The target is the chaperone protein DnaJ from Oceanospirillaceae.

Target sequence: MRNPLIGPILSILRDHPQGVGEFYILKNLREQVPELHHLADDPNLQLFRQHFLIMNALYQLQTNLWQEESLTLSINAMHIRLMANHDRSISSSQDVSDSVDAKLAAYYLDWSEYEKTSEDDVMRLLDSFYNGINNLDNKAAALEILHIDNKNPTKEEIKRQYRKLAHQAHPDRGGDTEQFISLRQAYECLIY

Starting minibinder sequence: MSPEEFFEKLILELLEYLDDLIDEYGDDLDDDDIKEAFNMAVFFLFIAFFLYLEEEDERRRRRR

Predicted structure:
Amino acid sequence: MRNPLIGPILSILRDHPQGVGEFYILKNLREQVPELHHLADDPNLQLFRQHFLIMNALYQLQTNLWQEESLTLSINAMHIRLMANHDRSISSSQDVSDSVDAKLAAYYLDWSEYEKTSEDDVMRLLDSFYNGINNLDNKAAALEILHIDNKNPTKEEIKRQYRKLAHQAHPDRGGDTEQFISLRQAYECLIY
Amino acid sequence: MSPEEFFEKLILELLEYLDDLIDEYGDDLDDDDIKEAFNMAVFFLFIAFFLYLEEEDERRRRRR
Repeated sequence: MRNPLIGPILSILRDHPQGVGEFYILKNLREQVPELHHLADDPNLQLFRQHFLIMNALYQLQTNLWQEESLTLSINAMHIRLMANHDRSISSSQDVSDSVDAKLAAYYLDWSEYEKTSEDDVMRLLDSFYNGINNLDNKAAALEILHIDNKNPTKEEIKRQYRKLAHQAHPDRGGDTEQFISLRQAYECLIY
Repeated sequence: MSPEEFFEKLILELLEYLDDLIDEYGDDLDDDDIKEAFNMAVFFLFIAFFLYLEEEDERRRRRR
């Protein structure tokens, strides 16, 4: 399948050398690229297909730009950035990360993955993630984990307390991994 | 890097992204926009994690 997003995405990336998130690309392209409309009746499957088309275009660009332009395209859904090769991030923690990057490229460049992903597959992915976070049996525990004494805290109160505790538990500071995951689960349980 | 450490790194990146998105764009984005941004990131991270687990399985089955 020819991907009509390649040119428009390259244009966005050149206009934003600091990088952009994937959602910015989606919002920008929706108004300009009709191929992003009506990809599915189910809203979650439609969003997944939009995501896949954007990532497919990014990985095609990554290969072409490396081979033909000596440019590195860093691809992370939360930060996508085009840079000269000697400026590339040495986020090279390397070995494991590089192997997963190759598997990600292979996944998104494979149109059979686009076609075989069903509405139910997407729903199960999202439900598994959200249900693990929004376990109602754990609401009281979530308040304890965040050290919140108020039974009806505001979203700002929850967010502020989460940020404080997550900073202290951050893995870069030698924080406890299980505590960090628990904090995240508690936060999502209370916000969603 | 262990599967647990890899997953935790991905979760940390997602949480920082959400905090930044809400702080920087919350006034310009409605709740549906934020849900879409979050879900797109979840798609990417979940696929990355599954591929990481697949790589770990292959590494364990192949002696070095």

All structures and binding effects described here are computed rather than measured.

## Candidate 1

Leu29, in the loop between the binder's helices, only grazes target Phe23. Does L29Y improve predicted affinity?

Prediction: Yes, affinity improves. Tyr29 rests against target Phe23 and Lys27, and its broad ring plausibly covers them better than leucine can. The binder also shifts, bringing its first helix against target Gly132, Leu136 and Lys139, so the gain may not be purely local. L29Y joins the parent sequence, the best design so far.

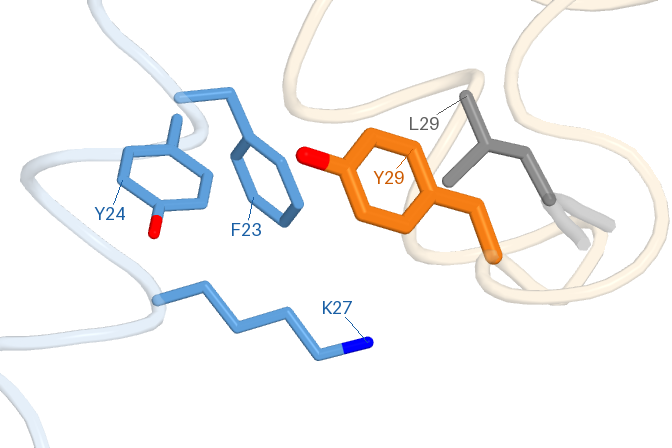
L29Y beside target Phe23, Tyr24 and Lys27, with the old side chain gray, the new one orange and target residues blue. The close-ups each come from a single predicted structure, whose polar contacts are dashed; some don't hold up in repeat predictions, and the text doesn't count them.

## Candidate 2

On the binder's second helix, Ala48 touches target Leu104, and Leu51 touches target Lys103 and Leu104. Does modelled binding survive A48T and L51F intact?

Prediction: Yes, and it improves. Phe51 keeps leucine's partners and adds target Tyr107, while Thr48 only brushes target Val100 and Leu104. The added aromatic contact may help, but neither change is tested alone. Both enter the parent sequence.

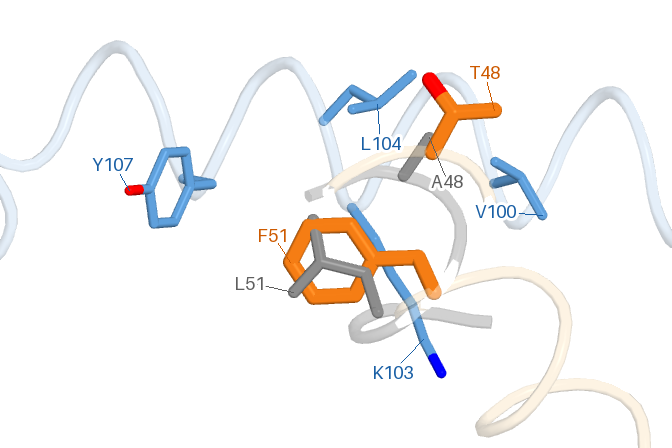
A48T and L51F with target Val100, Lys103, Leu104 and Tyr107.

## Candidate 3

In the second helix, binder Asp33 touches target Phe23 and forms a salt bridge with Lys27. Binder Phe44 nestles among target Met55, Asn76, Ala77, Leu104 and Tyr108. How would predicted affinity compare in a version differing only by D33E and F44S?

Prediction: It is lower than that of the parent sequence, which is kept. Glu33 preserves aspartate's contacts, but Ser44 hardly reaches the target. A small polar group may leave this largely hydrophobic pocket underfilled, although the pairing prevents assigning the loss to either change.

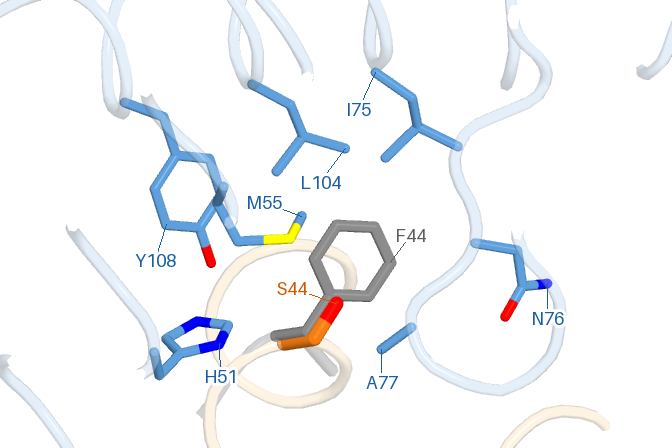
F44S amid target His51, Met55, Asn76, Ala77, Leu104 and Tyr108.

## Candidate 4

Glu36, in the binder's second helix, touches target Phe23 and Leu47 and pairs with the charge of Arg30. A turn along, binder Met40 meets target Glu22, Phe23, Leu26 and His51. Would adopting E36Q and M40L improve predicted binding?

Prediction: No, it is a lateral move, and neither is kept. Gln36 hydrogen-bonds to target Arg30, and Leu40 trades target Leu26 for Leu47. Both replacements are close in size to the originals, which probably preserves the fit.

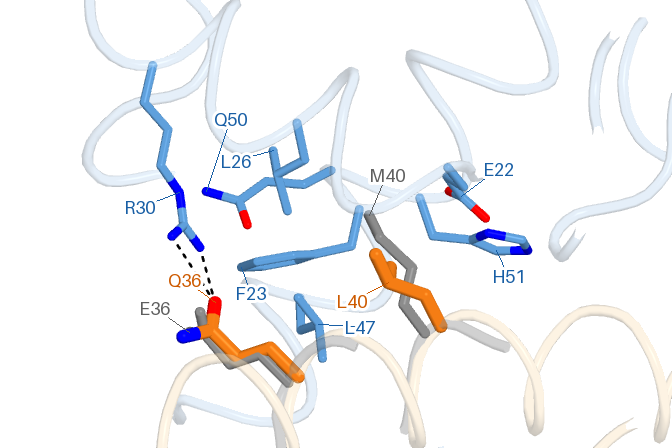
E36Q and M40L with target Glu22, Phe23, Leu26, Arg30, Leu47 and His51.

## Candidate 5

Binder Glu36 forms its salt bridge with target Arg30 while lying against Phe23 and Leu47. Which direction does computed affinity move with E36Q alone?

Prediction: It stays about where it is, so Glu36 remains. Glutamine retains the packing and replaces the salt bridge with a hydrogen bond. A neutral polar partner appears to serve target Arg30 about as well as a charged one.

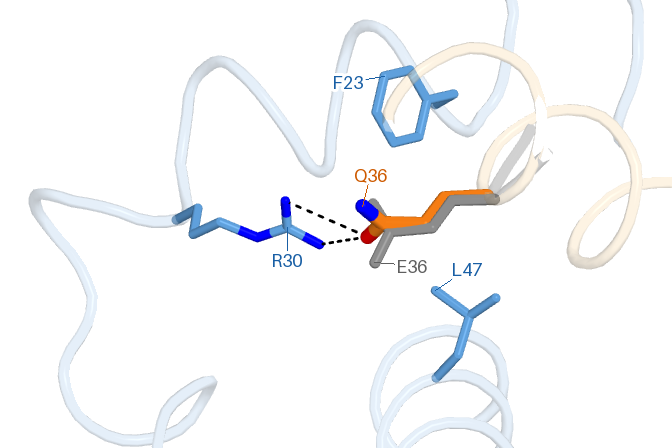
E36Q beside target Phe23, Arg30 and Leu47.

## Candidate 6

Binder Asp33 and Glu36 pair with target Lys27 and Arg30, respectively, and both touch target Phe23. Do D33E and E36Q together damage the modelled interface?

Prediction: No, binding likely holds. Glu33 still bridges to target Lys27, and Gln36 hydrogen-bonds to target Arg30. Since E36Q alone is neutral, the extra length at position 33 seems tolerated, perhaps because lysine is flexible. The parent sequence is unchanged.

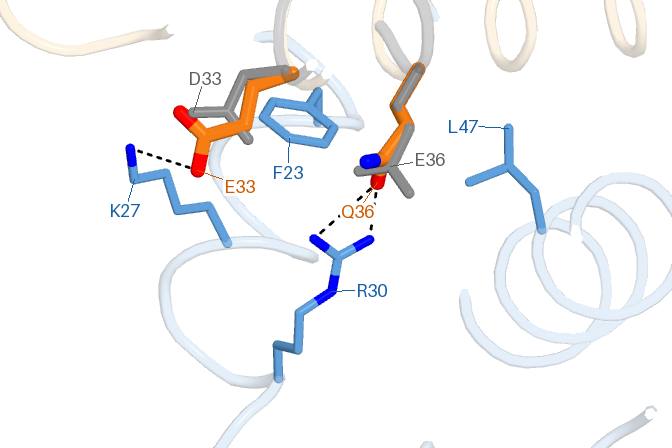
D33E and E36Q with target Phe23, Lys27, Arg30 and Leu47.

## Candidate 7

Leu45, midway along the binder's second helix, contacts target Met78 and Phe129. Does L45A improve predicted affinity?

Prediction: No, affinity drops, and Leu45 stays. Ala45 makes no lasting contact with the target. Its methyl group is probably too short to reach these hydrophobic side chains, and new contacts elsewhere do not appear to compensate.

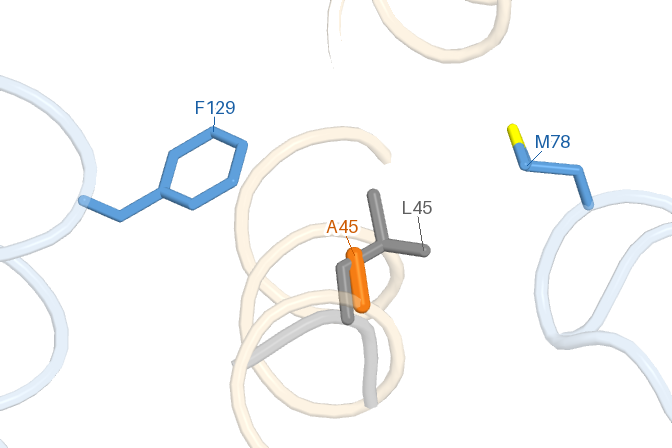
L45A with target Met78 and Phe129.

## Candidate 8

Asp19, on the binder's first helix, has no regular partner on the target. Does computed binding survive the charge reversal D19K intact?

Prediction: Yes, essentially intact. Lys19 finds no partner either, which likely explains why the sign of the charge matters little here. The change is not carried forward.

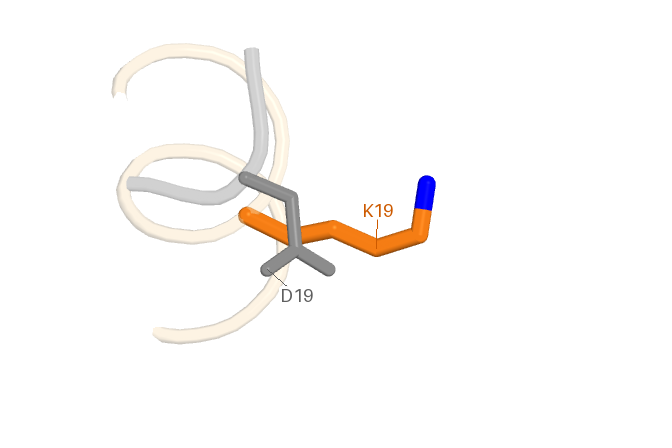
D19K, with no target residue near enough to draw.

## Candidate 9

Binder Asp33 engages target Phe23 and Lys27, while Phe46, farther along the second helix, lies against target Leu125 and Phe129. Imagine the parent sequence with D33E and F46A: how would its expected affinity compare?

Prediction: It is comparable, and neither change is kept. Glu33 maintains the salt bridge, and even the small Ala46 touches target Leu125 and Phe129. The helix may sit close enough here to make a ring unnecessary.

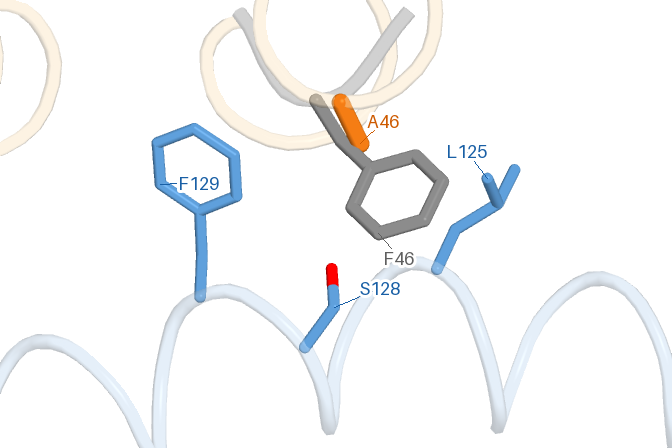
F46A beside target Leu125, Ser128 and Phe129.

## Candidate 10

Phe38, in the binder's second helix, leans on target Tyr130. Would swapping the parent sequence for the F38H variant improve predicted binding?

Prediction: No, it is a sideways step, so Phe38 remains. His38 keeps a ring against target Tyr130 and adds a hydrogen bond, but binder Asn39 loses its own bond to that tyrosine. The effects may cancel.

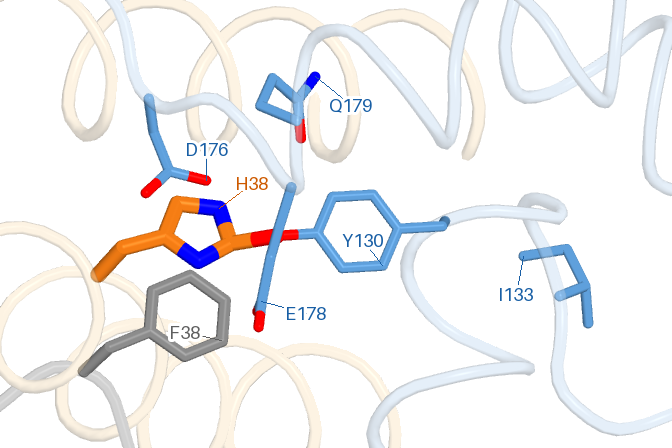
F38H with target Tyr130, Ile133, Asp176, Glu178 and Gln179.

## Candidate 11

Binder Asp33 sits against target Phe23 and offers a negative charge to target Lys27. Which direction does modelled affinity move with D33F?

Prediction: Downward, so Asp33 stays. Phe33 touches both target residues but cannot form the salt bridge. Binder Tyr29 also loses those same partners, and binder Tyr25 loses target Tyr24. The bulky ring may both remove a useful charge pair and displace neighboring packing.

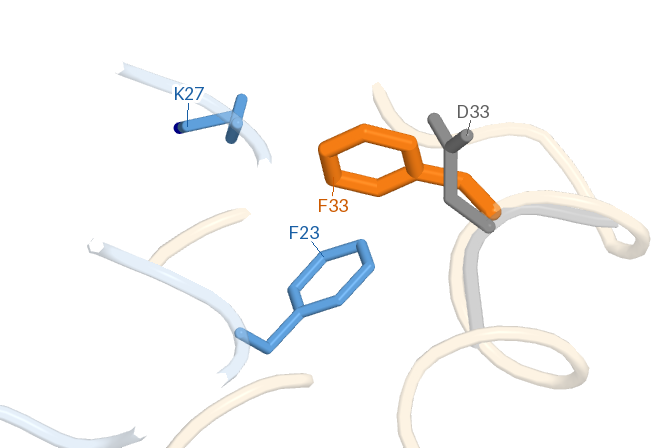
D33F near target Phe23 and Lys27, with the old binder overlaid on the new pose.

## Candidate 12

Binder Phe38 touches target Tyr130, and binder Met40 contacts target Glu22, Phe23, Leu26 and His51. Do F38G and M40L damage the computed interface?

Prediction: No, binding likely holds. Gly38 gives up the contact with the target, while Leu40 keeps methionine's partners and adds target Leu47. Together with the F38H result, this suggests that the ring at position 38 contributes little. Neither change is adopted.

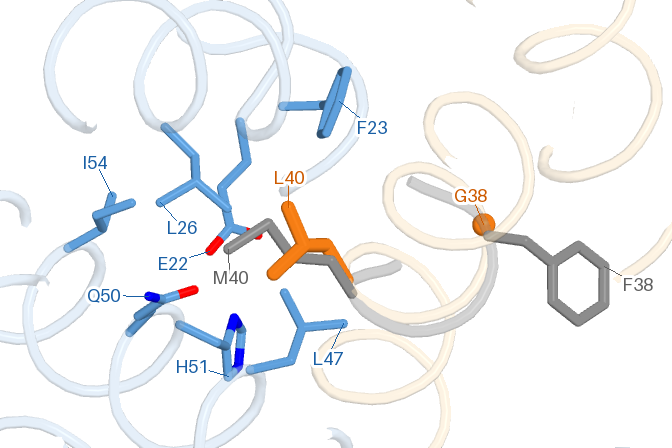
F38G and M40L, with target Glu22, Phe23, Leu26, Leu47 and His51.

## Candidate 13

Binder Phe44 occupies the pocket around target Met55, Ala77 and Tyr108, and binder Phe46 meets target Leu125 and Phe129. Do F44S and F46A together improve predicted affinity?

Prediction: No, affinity is steady, and the parent sequence stands. Ser44 only skims the pocket, while Ala46 retains its neighbors. F44S is also part of a loss in candidate 3, so its effect may depend on context. The binder's first helix rearranges its contacts here, but these do not clearly explain the difference.

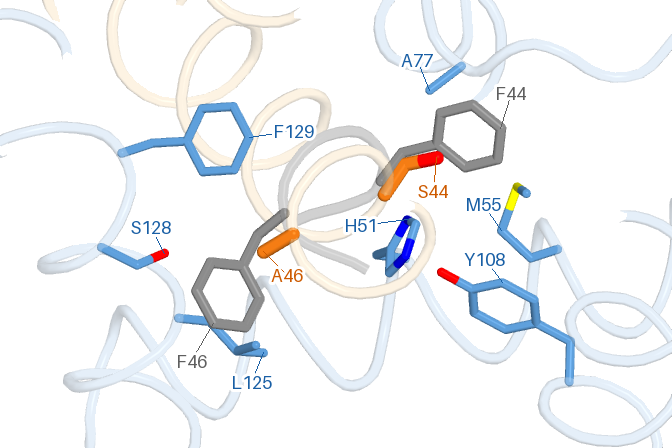
F44S and F46A with target Met55, Ala77, Tyr108, Leu125 and Phe129.

## Candidate 14

Glu4, early in the binder's first helix, forms a salt bridge with target Lys139. Does modelled binding survive E4Y intact?

Prediction: Yes, it is roughly unchanged, and Glu4 remains. Tyr4 settles against target Leu136 instead, and binder Lys9 gains a salt bridge with target Asp95. The new contacts may offset the lost one.

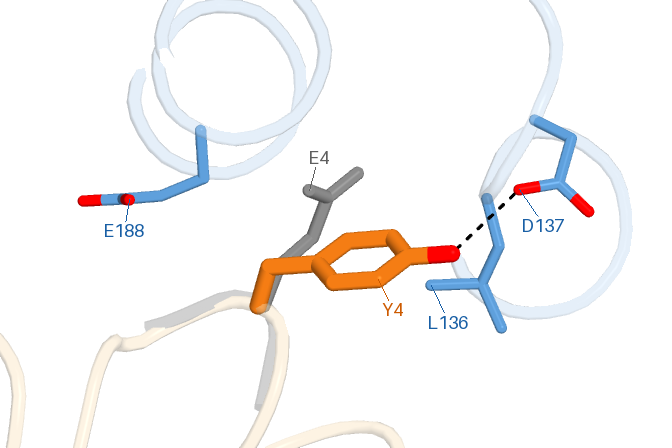
E4Y near target Leu136, Asp137 and Glu188, with the old binder overlaid on the new pose.

## Candidate 15

Late in the second helix, binder Glu55 hydrogen-bonds to target Ser99, touches Val100 and forms a salt bridge with Lys103. How would predicted affinity compare if E55K were the only difference?

Prediction: It is about the same, and the change is set aside. Lys55 makes only glancing contact with target Ser97, Ser99 and Val100. Binder Glu54 and Glu58 also pair with target Lys103, which may make Glu55 dispensable.

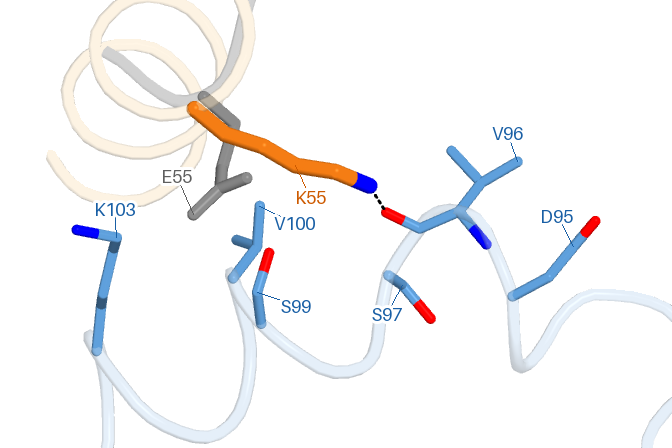
E55K beside target Ser97, Ser99, Val100 and Lys103.

## Candidate 16

Arg59, near the end of the binder's second helix, makes no persistent target contact. Would moving to the R59V variant improve computed binding?

Prediction: No, it is a lateral change, and Arg59 stays. Val59 does not engage the target either, so its hydrophobic side chain presumably has nothing to gain.

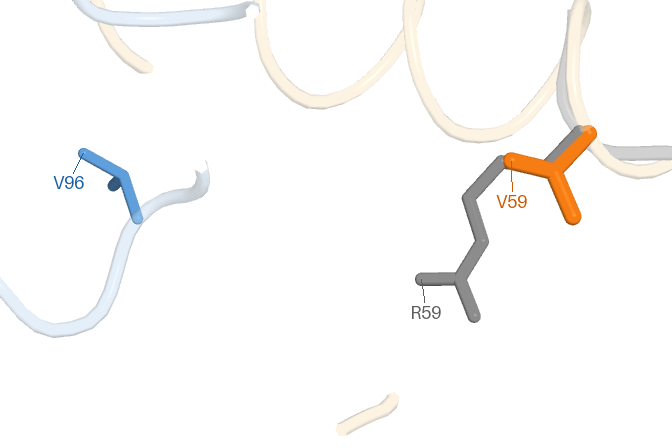
R59V with target Val96.

## Candidate 17

Binder Met40 lies against target Glu22, Phe23, Leu26 and His51, and binder Phe44 against target Met55, Asn76, Ala77, Leu104 and Tyr108. Which direction does predicted affinity move with M40L and F44L?

Prediction: Sharply downward, and neither is kept. Leu40 retains methionine's partners and adds target Leu47, whereas Leu44 loses target Asn76 and Leu104. M40L is tolerated in other pairs, so suspicion falls on F44L or the combination. Lost bulk alone cannot explain the drop, because the smaller serine is tolerated alongside F46A.

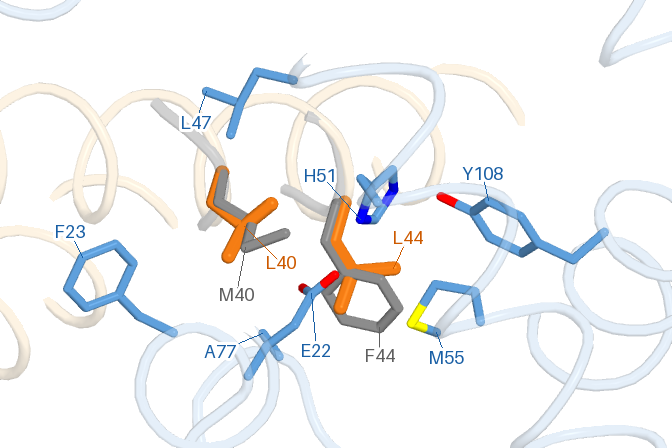
M40L and F44L with target Phe23, Leu47, His51, Met55, Ala77 and Tyr108.

## What the predictions favor

The best design is candidate 2, which carries L29Y, A48T and L51F. It is predicted to bind far better than the starting sequence, and its interface is modelled with confidence.

Final sequence: MSPEEFFEKLILELLEYLDDLIDEYGDDYDDDDIKEAFNMAVFFLFITFFFYLEEEDERRRRRR

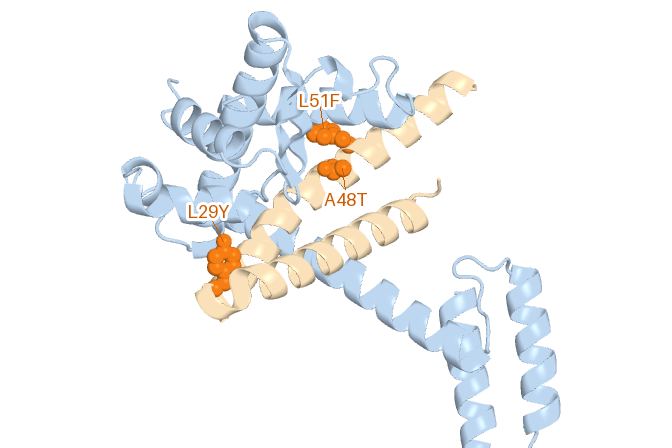
The final complex, with the target pale blue, the binder pale orange and the side chains changed by L29Y, A48T and L51F as orange spheres.

The predictions favor a hydrophobic face along the binder's second helix, with aromatic contacts toward both ends. Tyrosine at loop position 29 covers target Phe23 and Lys27, and phenylalanine at 51, favored together with threonine at 48, reaches target Tyr107. Between them, position 45 appears to need a hydrophobic side chain long enough to meet target Met78 and Phe129. Phenylalanine is the safest choice at 44, though the evidence comes only from paired changes, and position 40 accepts methionine or leucine. Binder Phe7, Ile11, Phe43 and Ile47 also pack against the target in the model but remain untested.

Among the polar contacts, the predictions favor an acidic residue at binder position 33, facing target Lys27, while glutamate or glutamine serves at 36. Binder positions 4, 19, 38, 46, 55 and 59 tolerate the changes tried without a predicted gain. The computed losses argue against a bulky aromatic at 33, alanine at 45, and the pairings of D33E with F44S and, above all, M40L with F44L.